Side-chain substitutions in a minibinder against HypA

The target was the bacterial hydrogenase maturation factor HypA, and the starting design was an 82-residue minibinder.

Target sequence: MHELSIANRIVELVAEHVREAGAARATAVTVRIGGLSCVHEDALRFSFDLVREGTPLADATLQIVSVPVTIWCGPCGREVALPGIQKFACPACGTPSGDIRAGRELDLESIELESIELGEDAAAGAVPRPPSRIPLPPAP

Starting design: QKRIKLYEFRKNGIDEEIYLEKSKNNRIYFAYYILSKKKRRYRIFLGSRESYERSLRSEGFSDEIIDYIMREYDRNREKLLQ

Modelled complex:
């Protein structure tokens, strides 16, 4: 259900973008998913395949970029990626940190569109109303 | 509805251009245009300034080029919002 709602939202936003851009269709959609988002990749792909039918995304591929959880390590003076989410401590020095710098992502990173050949000054130019992230339904 | 070219380059024999564009909602975004013979294809990045910087790094640009493009983003963003 969670992934289905996300997939529906992705399709809705991309389809709106396709129309606003005057494009023929979307050919690829890239979503960034952080390790703390609790989104299951396989379930999202399955949901996307269901909901894209009959839309401008009918032939689009879903590309998922996994974003590792990253904390700030004060003693090391840098951001460090965690190997998992079982322990929030620097893997190099062991210092615990709750300063999470990445890993909560759930956003629509990019869309690849196919436009018809109209010439260099085709009216559409991509002037969409893009969201900077994928809106989630309210938490239960 | 405005756009400003920030950079152009050739990758694997294909010309690409990077634009800063303004949406109808006054949101600013990157658009990568891939110039093919018969169809125009483009990628639209819908993230934040930090996300745009990361996208440039993932494309393999050097830090010097990334710094240049992000300075052009900062400078032209205000022009586009006017």

The binder's fourth strand lay along the edge of a target strand. Binder Arg40, Tyr42, Ile44 and Leu46 formed backbone hydrogen bonds with target Ser115, Leu113, Ile111 and Glu109, respectively. Binder Lys39 made a salt bridge with target Glu114, while binder Arg54 sat near the like-charged target Arg32. All structures and binding effects here were computed, and only experiments could confirm them.

Each candidate was made from the best design so far, called the parent, and compared with it.

The first candidate changed tyrosine 29 to leucine and arginine 43 to isoleucine. Tyr29 had no consistent contact, and Arg43 rested against target Glu112. Predicted affinity decreased. The binder could not be placed reliably, leaving it unclear which substitution was responsible.

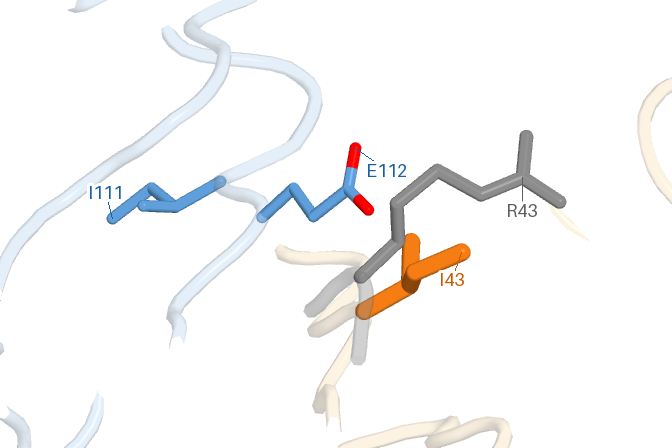
Arginine 43 to isoleucine near target Ile111 and Glu112, with the old side chain gray, the new one orange and target residues blue. Each close-up shows one of several predicted models, with close polar atoms joined by dashes; the text follows the consensus of the predictions, so the two can differ.

Next came arginine 43 to serine with leucine 46 to histidine. Arg43 lay against target Glu112, and Leu46 nestled among target His17, Leu108 and Ile111. Again predicted affinity decreased, and the placement was uncertain. A polar histidine may have suited that largely hydrophobic patch poorly, although its effect was not isolated.

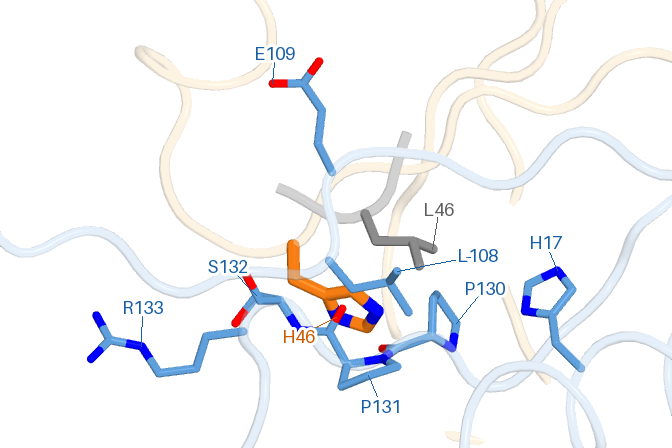
Leucine 46 to histidine, overlaid on the parent's pose, near target His17, Leu108 and Glu109.

Tyrosine 29 to lysine was paired with lysine 38 to methionine. Neither original residue touched the target consistently. The pair lowered predicted affinity. No dependable complex emerged, and the contacts offered no explanation.

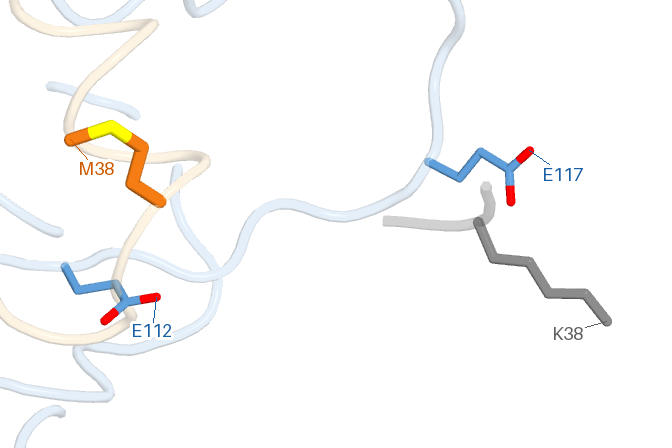
Lysine 38 to methionine, overlaid on the parent's pose, with target Glu112 and Glu117.

Serine 51 to arginine altered a position in the first helix that had no regular contact with the target. Predicted affinity increased greatly, and this candidate became the parent. Arg51 formed a salt bridge with target Glu109 and lay against target Arg32, despite their like charges. The binder repositioned, and its Arg54 no longer sat near target Arg32. The long, positive side chain probably helped by reaching a carboxylate that serine could not.

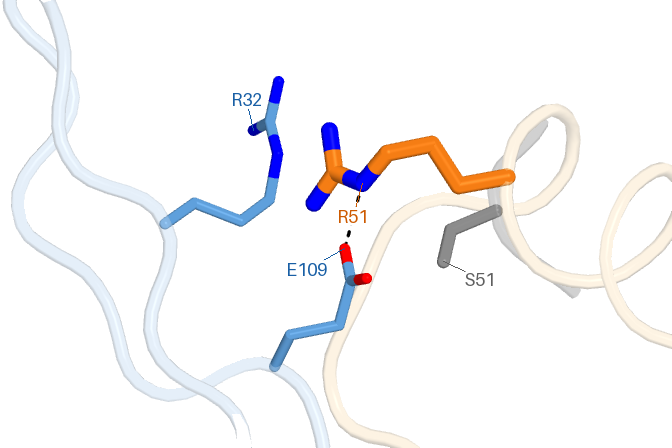
Serine 51 to arginine beside target Arg32 and Glu109, with the old binder overlaid on the new pose.

The following candidate combined leucine 35 to phenylalanine and lysine 38 to glycine. Leu35 had no lasting contact, while Lys38 brushed target Ile116, Glu117 and Leu118. There was a large decrease in predicted affinity. Phe35 met target Pro128, Arg129 and Pro130, and Gly38 only grazed target Glu117. The binder moved, and its Arg51 traded the salt bridge with target Glu109 for one with Asp107, possibly a poor exchange.

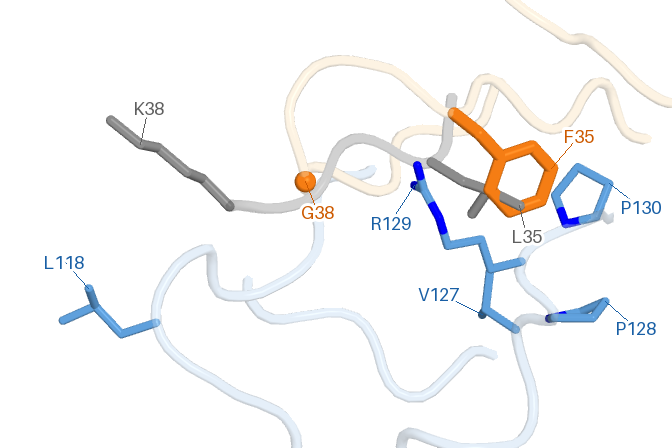
Leucine 35 to phenylalanine and lysine 38 to glycine, with target Leu118 and Val127 through Pro130.

Serine 55 to asparagine changed a helix residue that did not regularly reach the target. Predicted affinity decreased sharply. Asn55 made no regular contact either, so the effect was presumably indirect. In the altered pose, binder Arg51 again left target Glu109 for Asp107, and binder Lys39 approached the like-charged target Arg25.

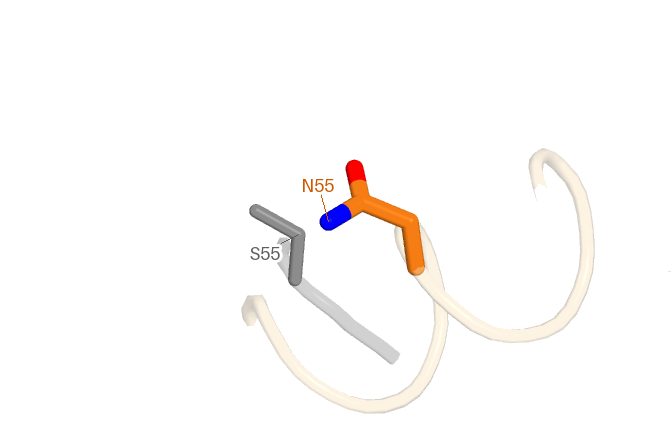
Serine 55 to asparagine, with no target residue near enough to draw.

Lysine 38 to leucine was tested with arginine 51 to tyrosine. Lys38 skimmed target residues 116 to 118, and Arg51 engaged target Glu109 and Arg32. The result was a large decrease in predicted affinity. No reliable placement was found. Tyrosine cannot form a salt bridge, a plausible cause, though Leu38 may have contributed.

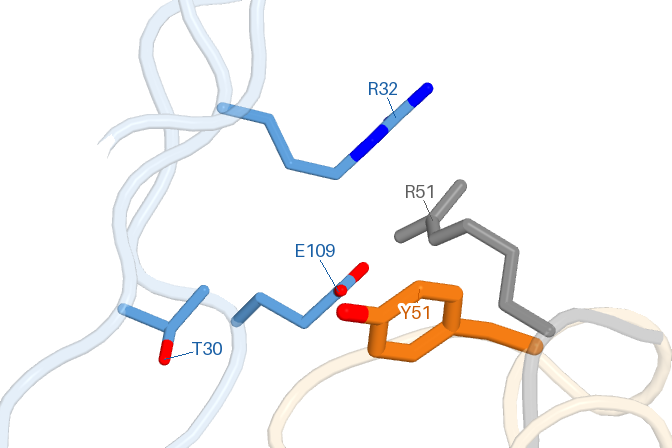
Arginine 51 to tyrosine, overlaid on the parent's pose, near target Thr30, Arg32 and Glu109.

Another candidate carried lysine 24 to isoleucine, leucine 35 to isoleucine and arginine 51 to glutamine. Lys24 leaned on target Glu20, Leu35 had no regular partner, and Arg51 paired with target Glu109. Predicted affinity decreased steeply, and the binding mode was unresolved. Removing positive charges beside target glutamates may have been costly.

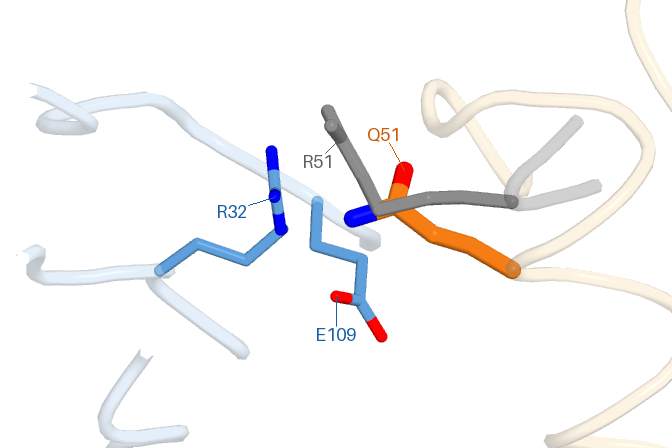
Arginine 51 to glutamine with target Arg32 and Glu109.

Leucine 35 to proline came with glycine 47 to phenylalanine. Leu35, in the third strand, lacked consistent contacts, and the loop residue Gly47 lightly touched target Glu109. Together they greatly decreased predicted affinity, leaving no trustworthy pose. Proline may have disrupted the strand, or phenylalanine may have crowded the loop.

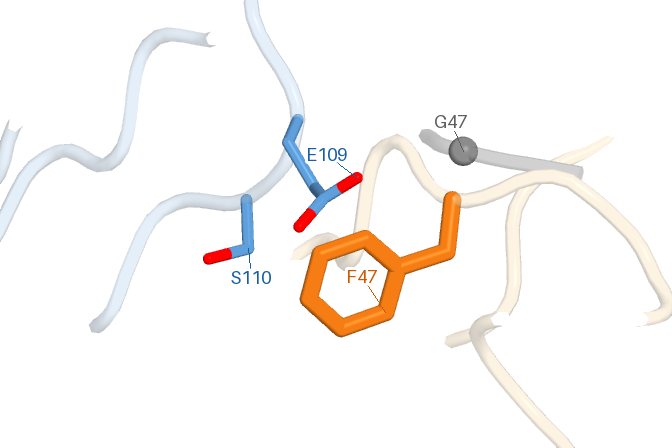
Glycine 47 to phenylalanine, overlaid on the parent's pose, near target Glu109 and Ser110.

The next substitutions were lysine 38 to histidine, arginine 41 to lysine and arginine 43 to asparagine. Lys38 brushed target residues 116 to 118, Arg41 grazed target Leu113 and Glu114, and Arg43 rested on target Ser110 and Glu112. Predicted affinity was essentially unchanged, and the parent was kept. Each new residue made only light contacts nearby, suggesting that these side chains carried little of the interface in this parent.

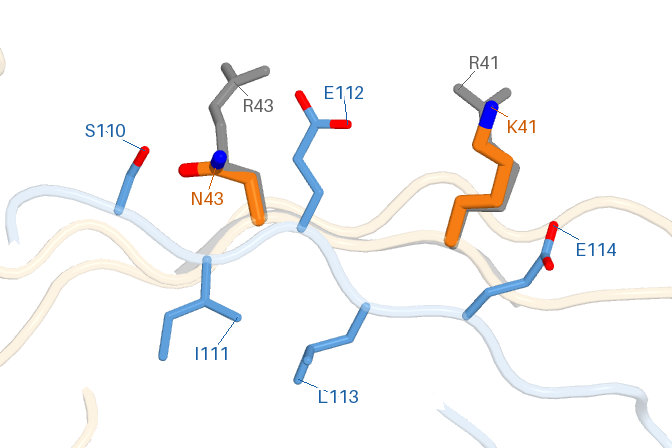
Arginine 43 to asparagine and arginine 41 to lysine along target Ser110 through Glu114.

Arginine 10 to tyrosine, arginine 51 to aspartate and tyrosine 68 to arginine were made together. Only Arg51 had consistent contacts, with target Glu109 and Arg32. A large decrease in predicted affinity followed, with no clear binding mode. Aspartate would be expected to repel target Glu109. Every candidate that replaced Arg51 had now fared badly, although each carried other substitutions too.

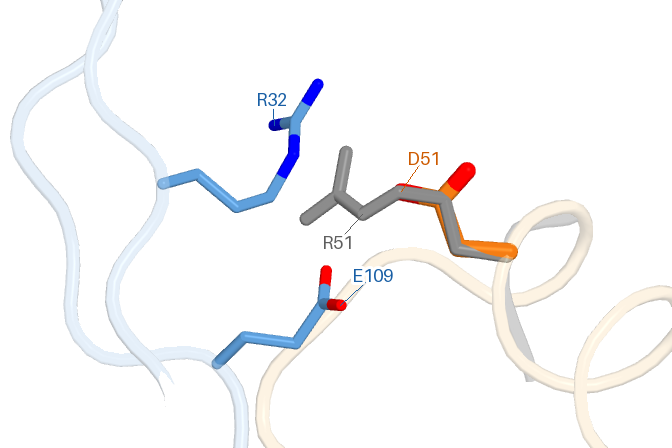
Arginine 51 to aspartate, overlaid on the parent's pose, beside target Arg32 and Glu109.

Lysine 24 to serine was combined with leucine 35 to phenylalanine and tyrosine 42 to glutamine. Lys24 lay against target Glu20, and Leu35 had no regular contact. Tyr42 touched target Ala21 and Leu113, pairing backbones with the latter. Predicted affinity increased, and all three substitutions were carried forward. Ser24 hydrogen-bonded to target Glu20 through both backbone and side chain, Phe35 reached target Val127, and Gln42 kept the contacts with target Leu113. As the binder resettled, its Tyr29 met target His17 and its Arg40 bonded to the backbone of target Ala21. Smaller side chains at 24 and 42 may have allowed a closer fit to the target helix, but none of the three was tested alone.

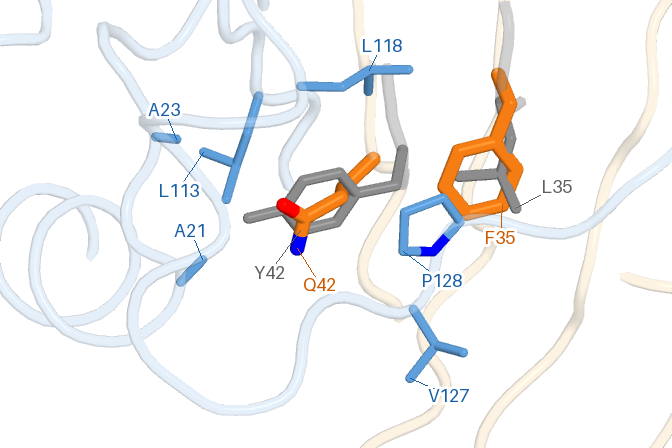
Tyrosine 42 to glutamine and leucine 35 to phenylalanine, with target Ala21, Leu113 and Val127.

Asparagine 25 to arginine was then paired with lysine 38 to glycine. Both were loop residues, Asn25 grazing target Glu16 and Lys38 grazing target residues 116 to 118. The pair increased predicted affinity and gave the new parent. Arg25 formed a salt bridge with target Glu16, and Gly38 made a backbone hydrogen bond with target Glu117. Binder Tyr7 also reached target Pro137. The added charge pair and the extended strand pairing could both have helped. Phe35 and Gly38 had fared badly together earlier, so their value apparently depended on the surrounding residues.

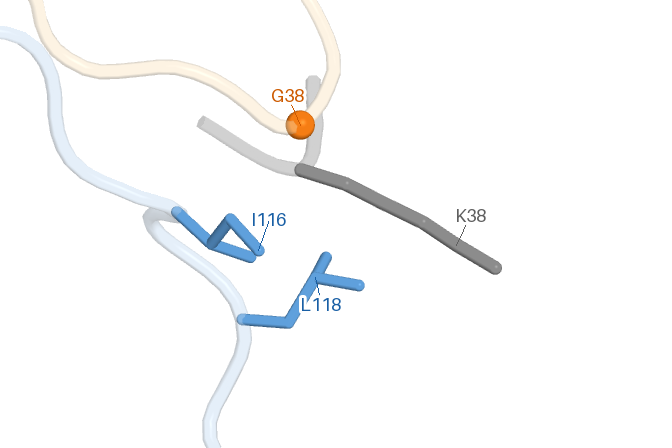
Lysine 38 to glycine near target Ile116 and Leu118.

Lysine 39 to arginine replaced a residue that both lay against target Glu114 and formed a salt bridge with it. Predicted affinity decreased. Arg39 bridged to target Glu114 and Glu117 but lost the close packing, while binder Phe45 slid from target Glu109 to Ser110. The extra charge pair apparently did not compensate for the altered fit.

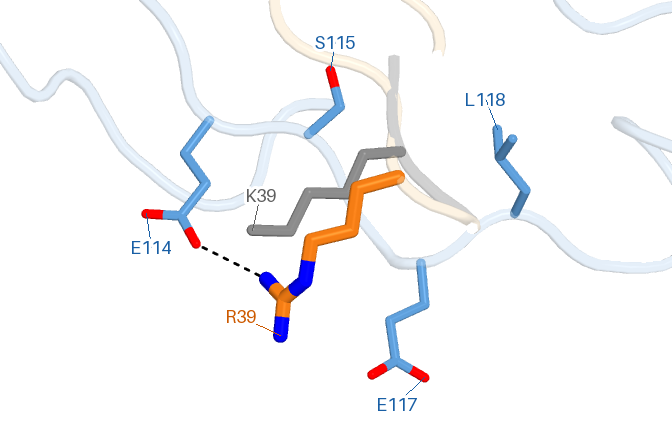
Lysine 39 to arginine with target Glu114, Ser115, Glu117 and Leu118.

Lysine 5 to arginine accompanied isoleucine 44 to threonine. Lys5 rested on target Ile134, while Ile44 sat against target His17 and Leu113 and paired backbones with Ile111. Predicted affinity stayed about level, and neither substitution was retained. Arg5 only brushed target Pro131, and Thr44 lost the packing but kept the backbone bond. Threonine also favors strands, which may explain the tolerance.

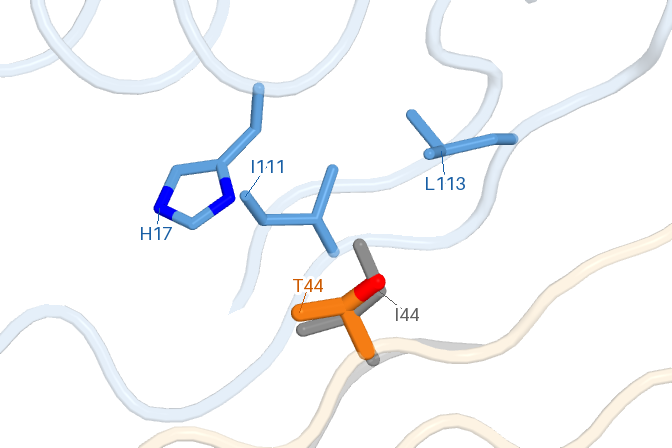
Isoleucine 44 to threonine among target His17, Ile111 and Leu113.

Glutamine 42 to glutamate changed a residue that touched target Leu113 and hydrogen-bonded to its backbone. This produced a large decrease in predicted affinity. Glu42 kept both interactions, though binder Gly38 and Arg40 lost their contacts with target Glu117. Since glutamine and glutamate have similar shapes, the likely cause was a negative charge next to a hydrophobic residue on an already acidic strand.

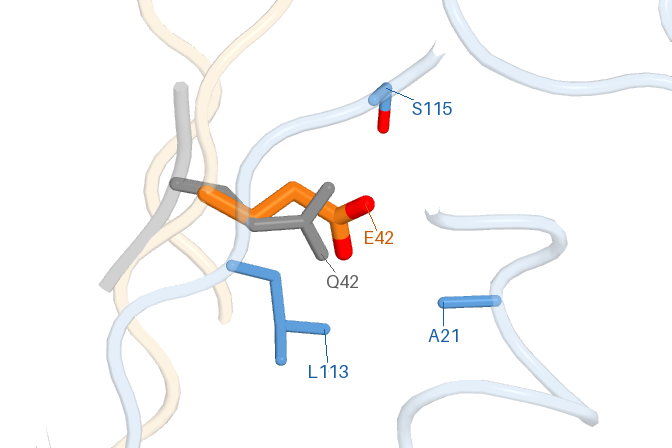
Glutamine 42 to glutamate near target Ala21, Leu113 and Ser115.

A further candidate had tyrosine 7 to methionine, arginine 40 to tyrosine and glycine 47 to glutamine. Tyr7 lay on target Pro137, and Gly47 grazed target Glu109. Arg40 hydrogen-bonded to target Ala21 and Ser115 and rested against Glu117. Predicted affinity decreased greatly. Met7 kept its contact, Gln47 pressed against target Glu109, and Tyr40 still bonded to target Ala21 and Ser115 but left Glu117 for Val127. Binder Gly38 lost its backbone bond, and binder Arg51 its packing with target Glu109. Disturbing both ends of the paired strand may have outweighed new contacts around target Pro128.

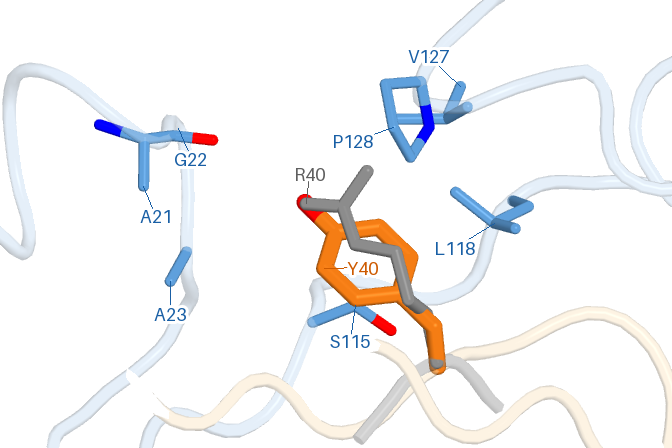
Arginine 40 to tyrosine with target Ala21, Ser115 and Val127.

Arginine 3 to histidine affected a first-strand residue that only skimmed target Pro128. Predicted affinity showed a decrease. His3 had no consistent contact, and binder Gly38 and Arg40 parted from target Glu117. Less positive charge facing an acidic target may have mattered, but the local contacts explained little.

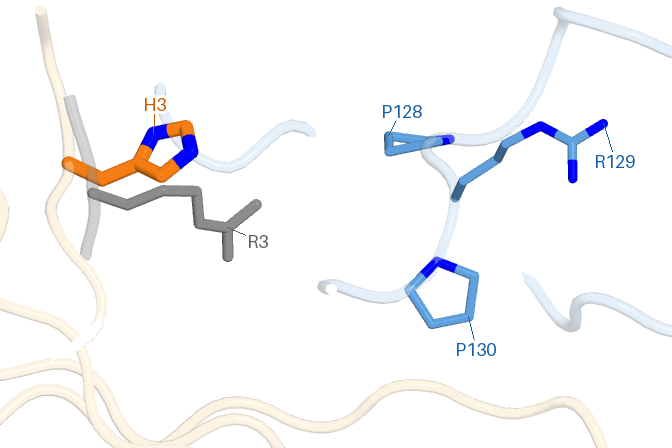
Arginine 3 to histidine near target Pro128, Arg129 and Pro130.

Serine 23 to aspartate altered a second-strand residue in light contact with target His17 and Glu20. There was no appreciable change in predicted affinity, so the parent stayed. Asp23 kept the same glancing contacts, perhaps too loose for its charge to matter.

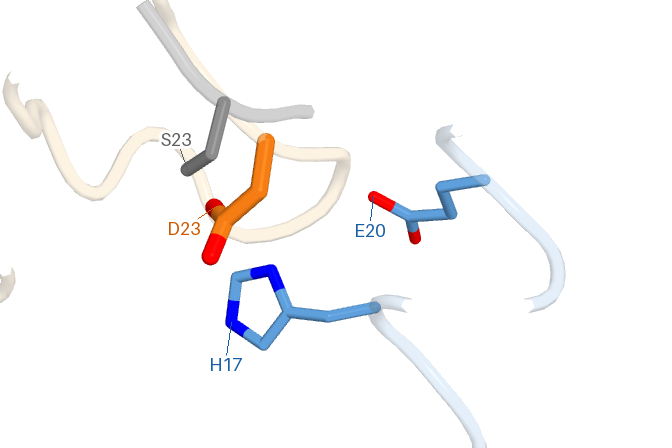
Serine 23 to aspartate beside target His17 and Glu20.

The best design overall carried Ser24, Arg25, Phe35, Gly38, Gln42 and Arg51. Its predicted affinity was far higher than that of the starting design, and its interface was modelled with confidence.

Final design: QKRIKLYEFRKNGIDEEIYLEKSSRNRIYFAYYIFSKGKRRQRIFLGSRERYERSLRSEGFSDEIIDYIMREYDRNREKLLQ

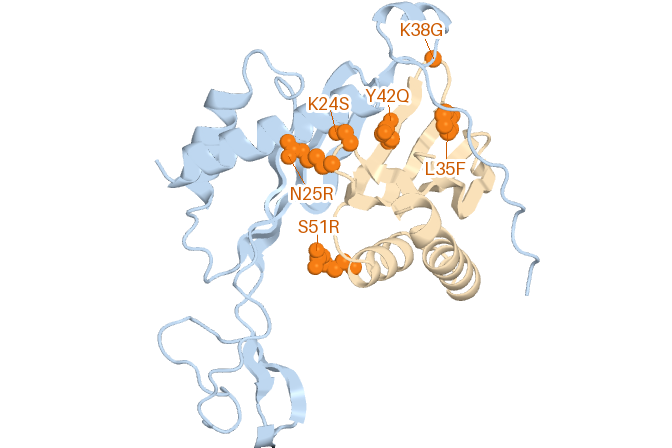
The final complex, with the target pale blue, the binder pale orange and side chains that differ from the start as orange spheres.

The predictions favored a binder that paired its backbone with the target's edge from Glu109 to Glu117, through binder positions 38, 40, 42, 44 and 46. Around this acidic edge they favored well-placed positive side chains: above all arginine at binder position 51 facing target Glu109, and lysine rather than arginine at 39 facing target Glu114. Binder position 42 was best left neutral, and the best design kept Arg40 and a hydrophobic Leu46 against target Leu108. Supported only in combination were binder Ser24 and Arg25 against Glu20 and Glu16 of the target helix, along with binder Phe35 and Gly38. Binder positions 23, 41, 43 and 44 tolerated some polar replacements. The changes to avoid were a negative charge at binder position 42, loss of Arg51, and substitutions, even away from the interface, that drew this arginine off target Glu109.